A histidine on a helix of the target, an SMI1/KNR4 family protein from Lachnospiraceae, lies at the center of this site, surrounded by side chains of a nanobody binder. Nobody has measured binding here: structures and outcomes alike come from a model that predicts structure.

Target sequence: MIDELVLRYLSLSDKLRNGYKNSLGIASHTWNETLSRIIPVVPEAFRAIYGKIAGTYRNIGNQKYMDFVPGYRLIHIEELENEYHTLLHMLVLDDISEAEIRAIMPLLADGSSCYICYVETKNNEEAIFHYSPHEGLQMMHTSIELFFKTIIAFYQKGVFYLDQDGFLDYDFEQEGLIGAEYNPGIDYWTE

Starting nanobody: QVQLQESGGGLVQAGGSLRLSCAASGSIFSNTDMGWYRQAPGKLRELVAAIYPPGSTFYADSVKGRFTISRDNAKNTVYLQMNSLKAEDTAVYYCNAIDPVLTLLSAYWGQGTQVTVSS

A model of the two together, with the target as the first chain:
Amino acid sequence: MIDELVLRYLSLSDKLRNGYKNSLGIASHTWNETLSRIIPVVPEAFRAIYGKIAGTYRNIGNQKYMDFVPGYRLIHIEELENEYHTLLHMLVLDDISEAEIRAIMPLLADGSSCYICYVETKNNEEAIFHYSPHEGLQMMHTSIELFFKTIIAFYQKGVFYLDQDGFLDYDFEQEGLIGAEYNPGIDYWTE
Amino acid sequence: QVQLQESGGGLVQAGGSLRLSCAASGSIFSNTDMGWYRQAPGKLRELVAAIYPPGSTFYADSVKGRFTISRDNAKNTVYLQMNSLKAEDTAVYYCNAIDPVLTLLSAYWGQGTQVTVSS
């Protein structure tokens, strides 16, 4: 199920940016060992992603391949452990009152201190949250499946597009409308 | 239970140096994330520097090039070398430890040590 969505994302994103799928690399030989050092039971979402691709280095040479979605790269598996520790130190200053979190893992990172995170609650429910130092954690999706369906829709409907210089960009108004359609009742999409 | 004890604070003239130490007691040091935070009067506590296993570091932009974090696992101690001190560095400095295997609520704080930089 998640595997098909990952493959669909890779096809659509590569069609928009020729060579982007190749820029994500292939699964690292040690991806499972790396993830197991952070979280003992590797989530199916991370297996479905890092079992296929490696991600994007913070200092990728061709900046046109930076963004998995506008503003956010998929964290390269070799950087994931360091980004996890950075996130923990940022979270220690925040009041995490949203849900009782059992585990939190960064999945996407911007060029600064913001993350899109995979969360597991103590009730064994998954969710996708946005983290920023100023706002803390805000729910974006109630599952990794909805995360992928939402961003696939953004690629399919032209919400994500290339600017005149070939960088990934997006239609802010359409992102909000379509995001809210795919994620009803989630305040992130309605501002 | 982990206890953290900071030392090395004091009064120093601008341009001077201090070395802060944080000694950890208890059993969790070798896989622990360690950090230095500071809080100036009337300001929020902020992250200054952190060190993660196996030795990766983070520095706030305001201290990059001037401060160096390090750890000595044999002594269960983390250090903050502060060079080229400025009046803006005046604050109470806190040591923090996070056990990355446990929940985020397992963060441990020291009592703090005062650093005062005079002009």

Numbering runs sequentially along each chain, without an antibody scheme. The histidine is target His89, flanked by the polar Glu81, Asn82, His85 and Thr86 and the nonpolar Leu88, Met90, Val92 and Leu93. The nanobody meets this helix with its framework and its three variable loops, CDR1 to CDR3. Every replacement is in the nanobody, and each design is compared with the parent sequence, the best one so far.

What does S56G do, given that Ser56 in CDR2 hydrogen-bonds to target Asn82?

Prediction: Computed binding goes up, and S56G is carried forward. Gly56 only grazes target Asn82, so the contacts do not explain the gain. Glycine may let the loop turn more comfortably.

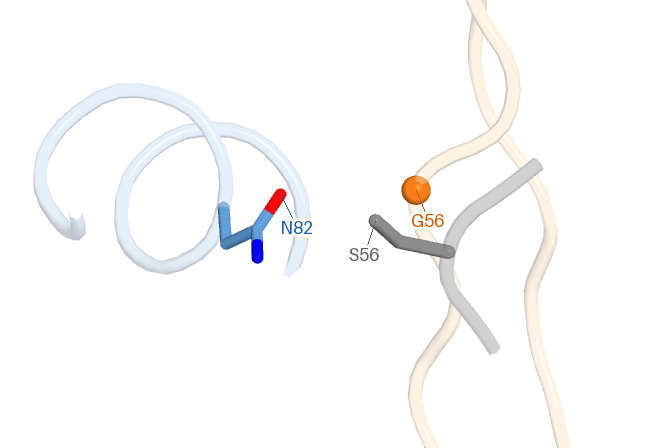
S56G beside target Asn82, with the old side chain gray, the new one orange and the target's residues blue. Only one of the repeated predictions is pictured each time, with dashes for its possible hydrogen bonds; the description keeps to bonds found in a majority of the models.

Tyr52 in CDR2 rests against target Glu81, Asn82 and His85 and hydrogen-bonds to the Asn82 backbone, while Pro100 in CDR3 meets target His85. What follows from Y52G with P100L?

Prediction: Computed binding goes down. The model cannot place this design reliably. Removing the ring probably uncovers part of the helix, though losing proline's rigidity could also matter.

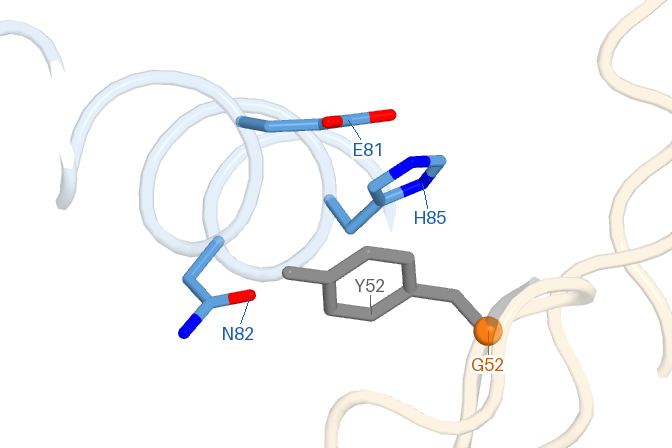
Y52G overlaid on the parent's pose, with target Glu81, Asn82 and His85.

How do A50S and F58D fare in CDR2, where Ala50 touches target His89 and Phe58 touches target Thr86?

Prediction: The pair sends computed binding down and leaves the pose uncertain. Both replacements put polar groups at nonpolar contacts, where shedding water may cost more than it returns. Either could be responsible.

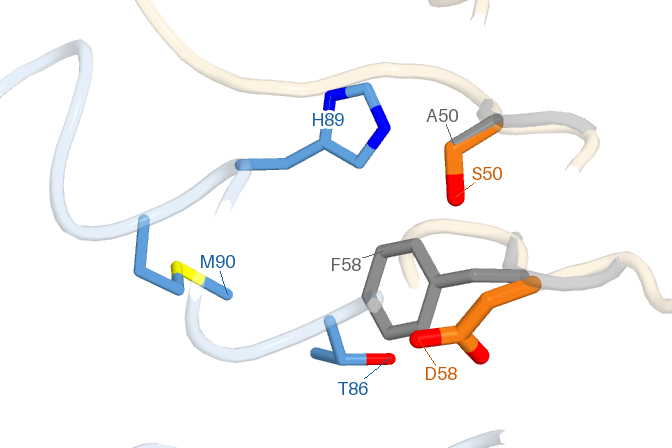
F58D and A50S on the parent's pose, with target Thr86, His89 and Met90.

Gly56 makes only glancing contact with target Asn82. What is the effect of G56L?

Prediction: Computed binding goes down sharply, with no dependable pose. Glycine does better here than either serine or leucine, which suggests that the turn has little room or needs backbone angles that glycine adopts most easily.

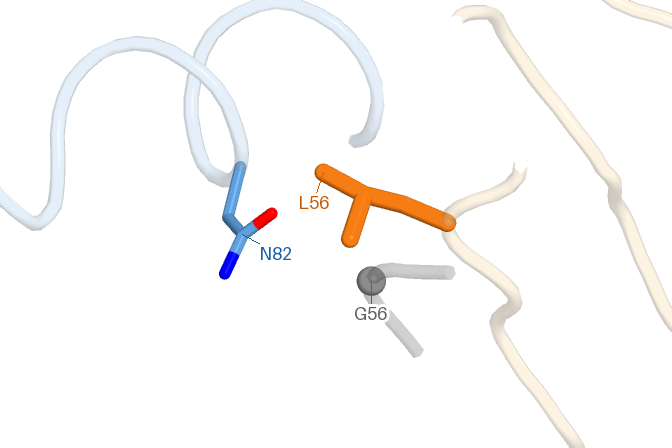
G56L next to target Asn82.

Asp33 in CDR1 hydrogen-bonds to target His85 and lies against both His85 and His89, whereas Thr103 in CDR3 has no consistent partner. What happens with D33L and T103N?

Prediction: Computed binding goes far down, and the arrangement of the complex is unclear. Leucine cannot supply aspartate's side-chain hydrogen bond, making D33L the likelier cause, although it is not tested alone.

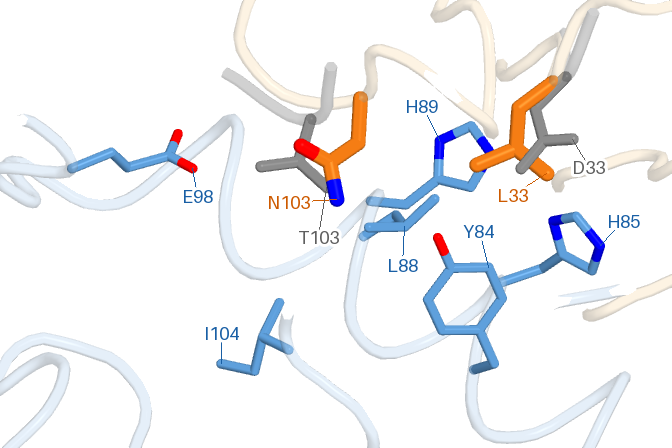
D33L and T103N on the parent's pose, with target Tyr84, His85, Leu88, His89, Glu98 and Ile104.

What about M34Y with Y52Q, where Met34 in CDR1 brushes target His89 and the binder's Tyr52 covers target Glu81, Asn82 and His85?

Prediction: This design takes computed binding down and has no trustworthy placement. Flexible glutamine may be a poor substitute for a flat ring against the helix, but the extra bulk at binder position 34 could contribute.

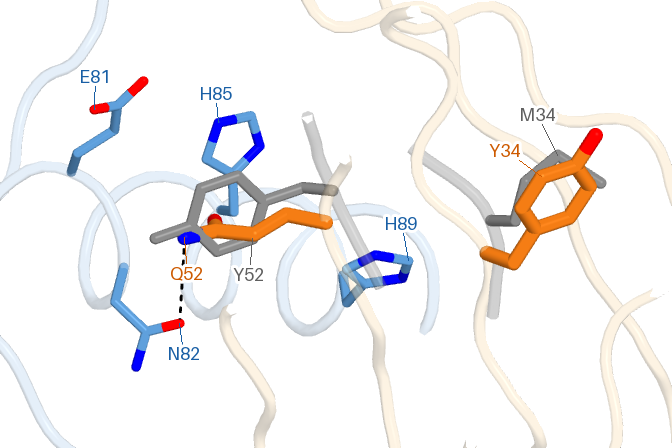
Y52Q and M34Y with target Glu81, Asn82, His85 and His89.

Gly35 in CDR1 lies just within reach of target His89. Which way does G35N move computed binding?

Prediction: It goes down by a wide margin, and the model settles on no pose. The absence of a side chain here probably leaves the space that target His89 and its binder neighbors need.

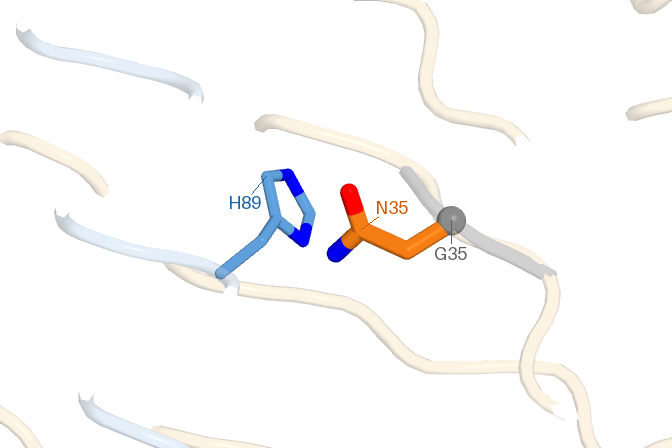
G35N overlaid on the parent's pose, near target His89.

Ile98 in CDR3 sits against target Leu88, His89 and Val92, and the binder's Gly56 skims target Asn82. What comes of G56K plus I98H?

Prediction: Computed binding goes down steeply. New contacts cannot be assigned reliably. Lysine may disturb the turn, as leucine seems to, and polar histidine may suit the hydrophobic patch less well than isoleucine.

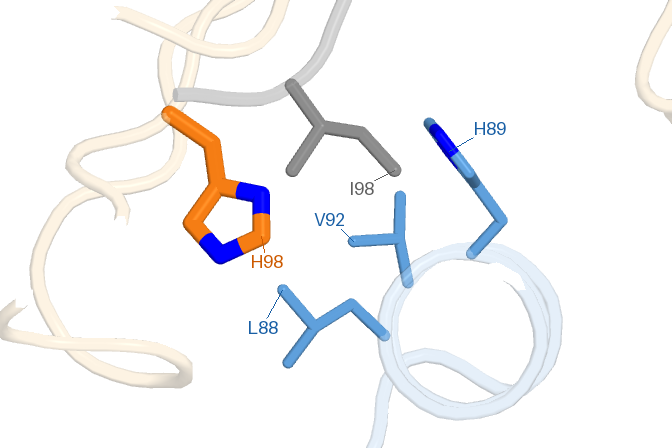
I98H among target Leu88, His89 and Val92.

How does the design respond to Y52F with N96S? Tyr52 contacts target Glu81, Asn82 and His85, with a hydrogen bond to the Asn82 backbone, and Asn96 in CDR3 lightly touches target His89 and Val92.

Prediction: Computed binding goes up greatly, and both replacements enter the parent sequence. Phe52 lies along target Asn82, His85, Thr86 and His89. The binder's Ser96 has no regular contact, and its Ile98 loses target Leu88. Without a hydroxyl the ring may settle better along the helix, or the smaller serine may relieve crowding; their contributions cannot be separated.

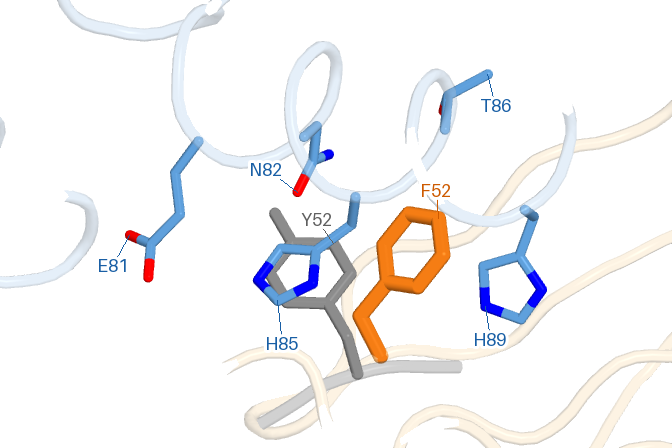
Y52F with target Glu81, Asn82, His85, Thr86 and His89.

In CDR3, Leu104 scarcely reaches target Ile101, and Leu105 grazes target Leu91 and Ile96. What do L104I and L105Y bring?

Prediction: Computed binding holds about level, so neither is kept. Ile104 meets target Leu88 and Leu91, and Tyr105 meets target Ile96, Ser97 and Glu98. However, the backbone of binder Pro100 loses its hydrogen bond to target Tyr84, so gains and losses may cancel.

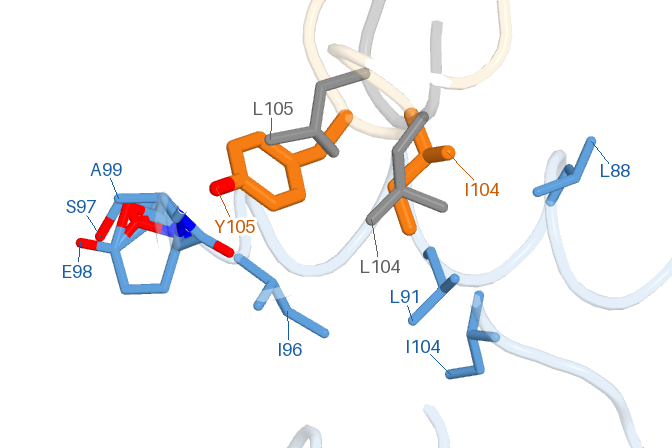
L105Y and L104I with target Leu88, Leu91, Ile96, Ser97, Glu98, Ala99 and Ile104.

Phe52 now spans target Asn82, His85, Thr86 and His89, while Ile98 touches target His89 and Val92. What results from F52Y and I98Y?

Prediction: Computed binding goes down heavily, with no convincing pose. Restoring the hydroxyl may undo the fit of the binder's ring at 52, and tyrosine may be too large for its position 98.

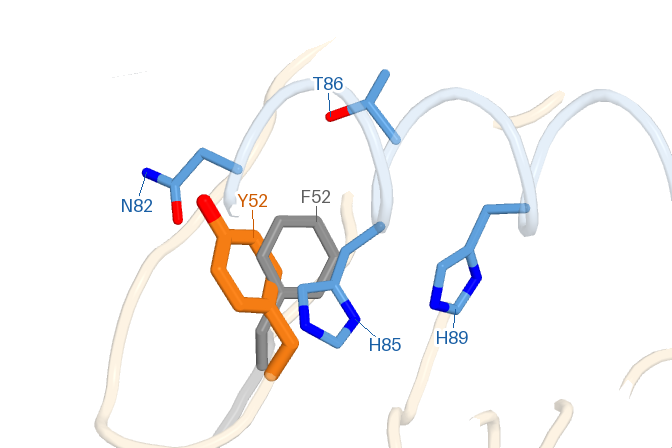
F52Y on the parent's pose, with target Asn82, His85, Thr86 and His89.

Pro54 in CDR2 has no lasting target contact, and Ala107 in CDR3 rests on target Val92. How do P54N and A107V compare with the parent sequence?

Prediction: Computed binding goes up, and both are retained. Asn54 hydrogen-bonds to target Glu81 and Asn82 and lies against Glu81, while Val107 keeps the contact with target Val92. Target His85 gains binder Pro53 as a neighbor and loses binder Pro100. An amide that both donates and accepts hydrogen bonds plausibly suits this polar end of the helix, though valine's larger nonpolar surface may also help.

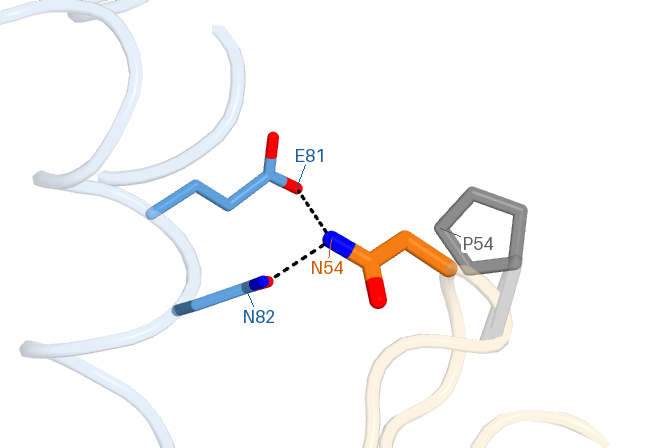
P54N beside target Glu81 and Asn82.

What do G35L and L105F do, when Gly35 hardly touches target His89 and Leu105 hardly touches target Ile96?

Prediction: They drive computed binding far down, leaving the placement in doubt. As with G35N, a side chain at binder position 35 probably intrudes on the space around target His89, though this design alone cannot clear L105F.

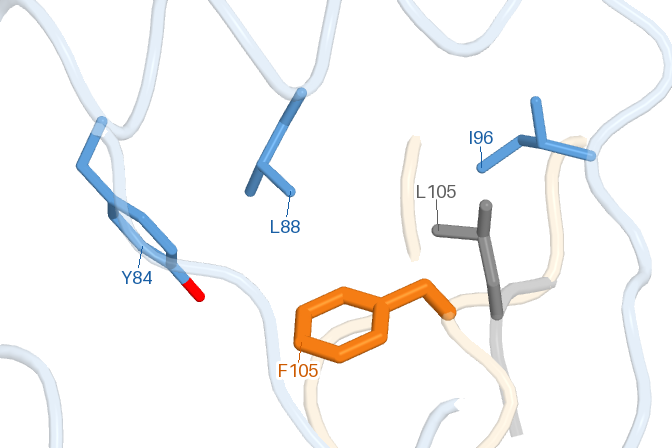
L105F on the parent's pose, with target Tyr84, Leu88 and Ile96.

Ala50 lies against target His89, and Pro100 now only skims target Tyr84. What is expected from A50M with P100H?

Prediction: Computed binding goes down severely, and no reliable complex emerges. Methionine may crowd target His89, or losing proline may reshape CDR3. Neither position is changed alone, so the cause stays open.

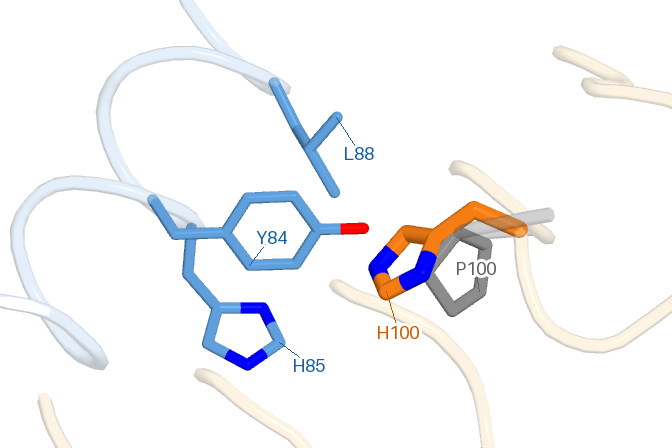
P100H on the parent's pose, with target Tyr84, His85 and Leu88.

Phe52 covers target Asn82, His85, Thr86 and His89, and Ile98 now contacts target Leu88, His89 and Val92. Where do F52D and I98S lead?

Prediction: Computed binding goes a long way down, and the pose is unresolved. Two substantial hydrophobic side chains become small polar ones, which probably strips packing from the middle of the interface.

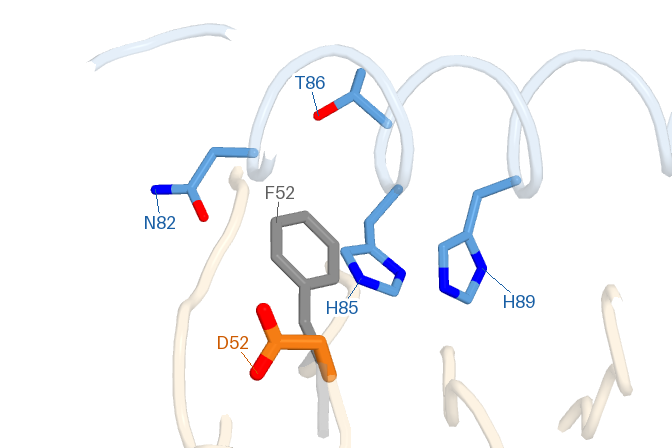
F52D on the parent's pose, with target Asn82, His85, Thr86 and His89.

Leu104 has no persistent target contact in the current parent sequence. What does L104I do alone?

Prediction: Computed binding is essentially unchanged, and leucine stays. Ile104 finds no regular partner either, so exchanging these similar side chains probably alters little at the interface.

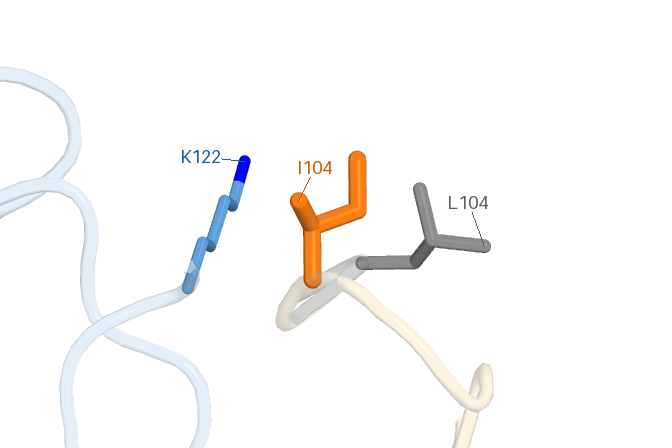
L104I with target Lys122.

Met34 brushes target His89, and Leu105 brushes target Ile96. What happens with M34Y and L105F?

Prediction: Computed binding stays about the same, and the parent sequence stands. Tyr34 still only grazes target His89, while Phe105 meets target Leu88 and Leu91 without evident benefit. This tolerance points to Y52Q and G35L as the likelier causes of the earlier losses involving these replacements.

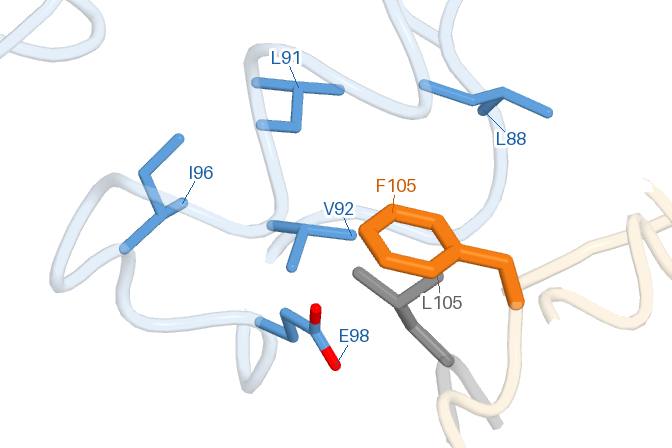
L105F with target Leu88, Leu91, Val92, Ile96 and Glu98.

The best design overall carries Y52F, P54N, S56G, N96S and A107V, and its computed binding is far above that of the start, with a confidently modelled interface.

Final nanobody: QVQLQESGGGLVQAGGSLRLSCAASGSIFSNTDMGWYRQAPGKLRELVAAIFPNGGTFYADSVKGRFTISRDNAKNTVYLQMNSLKAEDTAVYYCSAIDPVLTLLSVYWGQGTQVTVSS

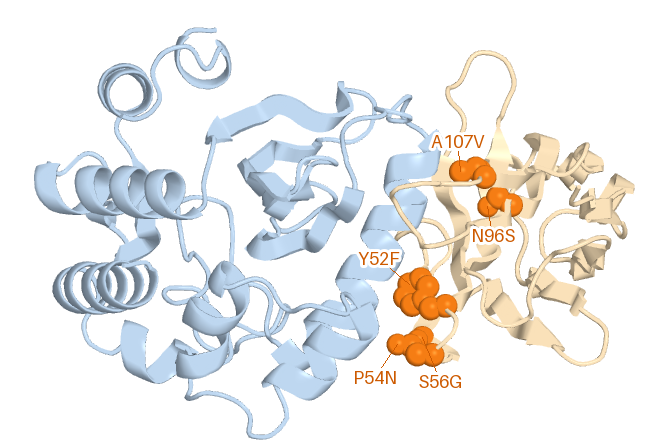
The whole final complex, with the target pale blue, the binder pale orange and side chains that differ from the start as orange spheres.

The predictions favor a binder that encloses target His89 without crowding it. Binder Asp33 hydrogen-bonds to both target His85 and His89, framework Tyr37 also hydrogen-bonds to His89, and binder Leu47 and Ala50 line the space around it. Glycine is preferred at binder position 35, apparently because it leaves room.

Toward the polar end of the helix, the favored binder has a phenylalanine ring at 52, an amide at 54 that reaches target Glu81 and Asn82, and glycine at 56. Of the retained replacements, only S56G is tested alone; Phe52 arrives with Ser96, and Asn54 with Val107.

The target's Leu88, Met90, Val92 and Leu93 are covered largely by hydrophobic binder side chains, including Phe58, Ile98, Val107 and Trp109. Binder Leu102 also rests on target Ala103 and Ile104, and binder Thr103 makes a backbone-to-backbone hydrogen bond with target Arg102. Extra contacts from binder positions 104 and 105 bring no computed gain.

The predictions most clearly disfavor adding side chains at binder positions 35 and 56. On the weaker evidence of paired replacements, they also argue against giving up the binder's Asp33, Ala50, Phe58 or Pro100, or putting polar side chains at its positions 52 and 98.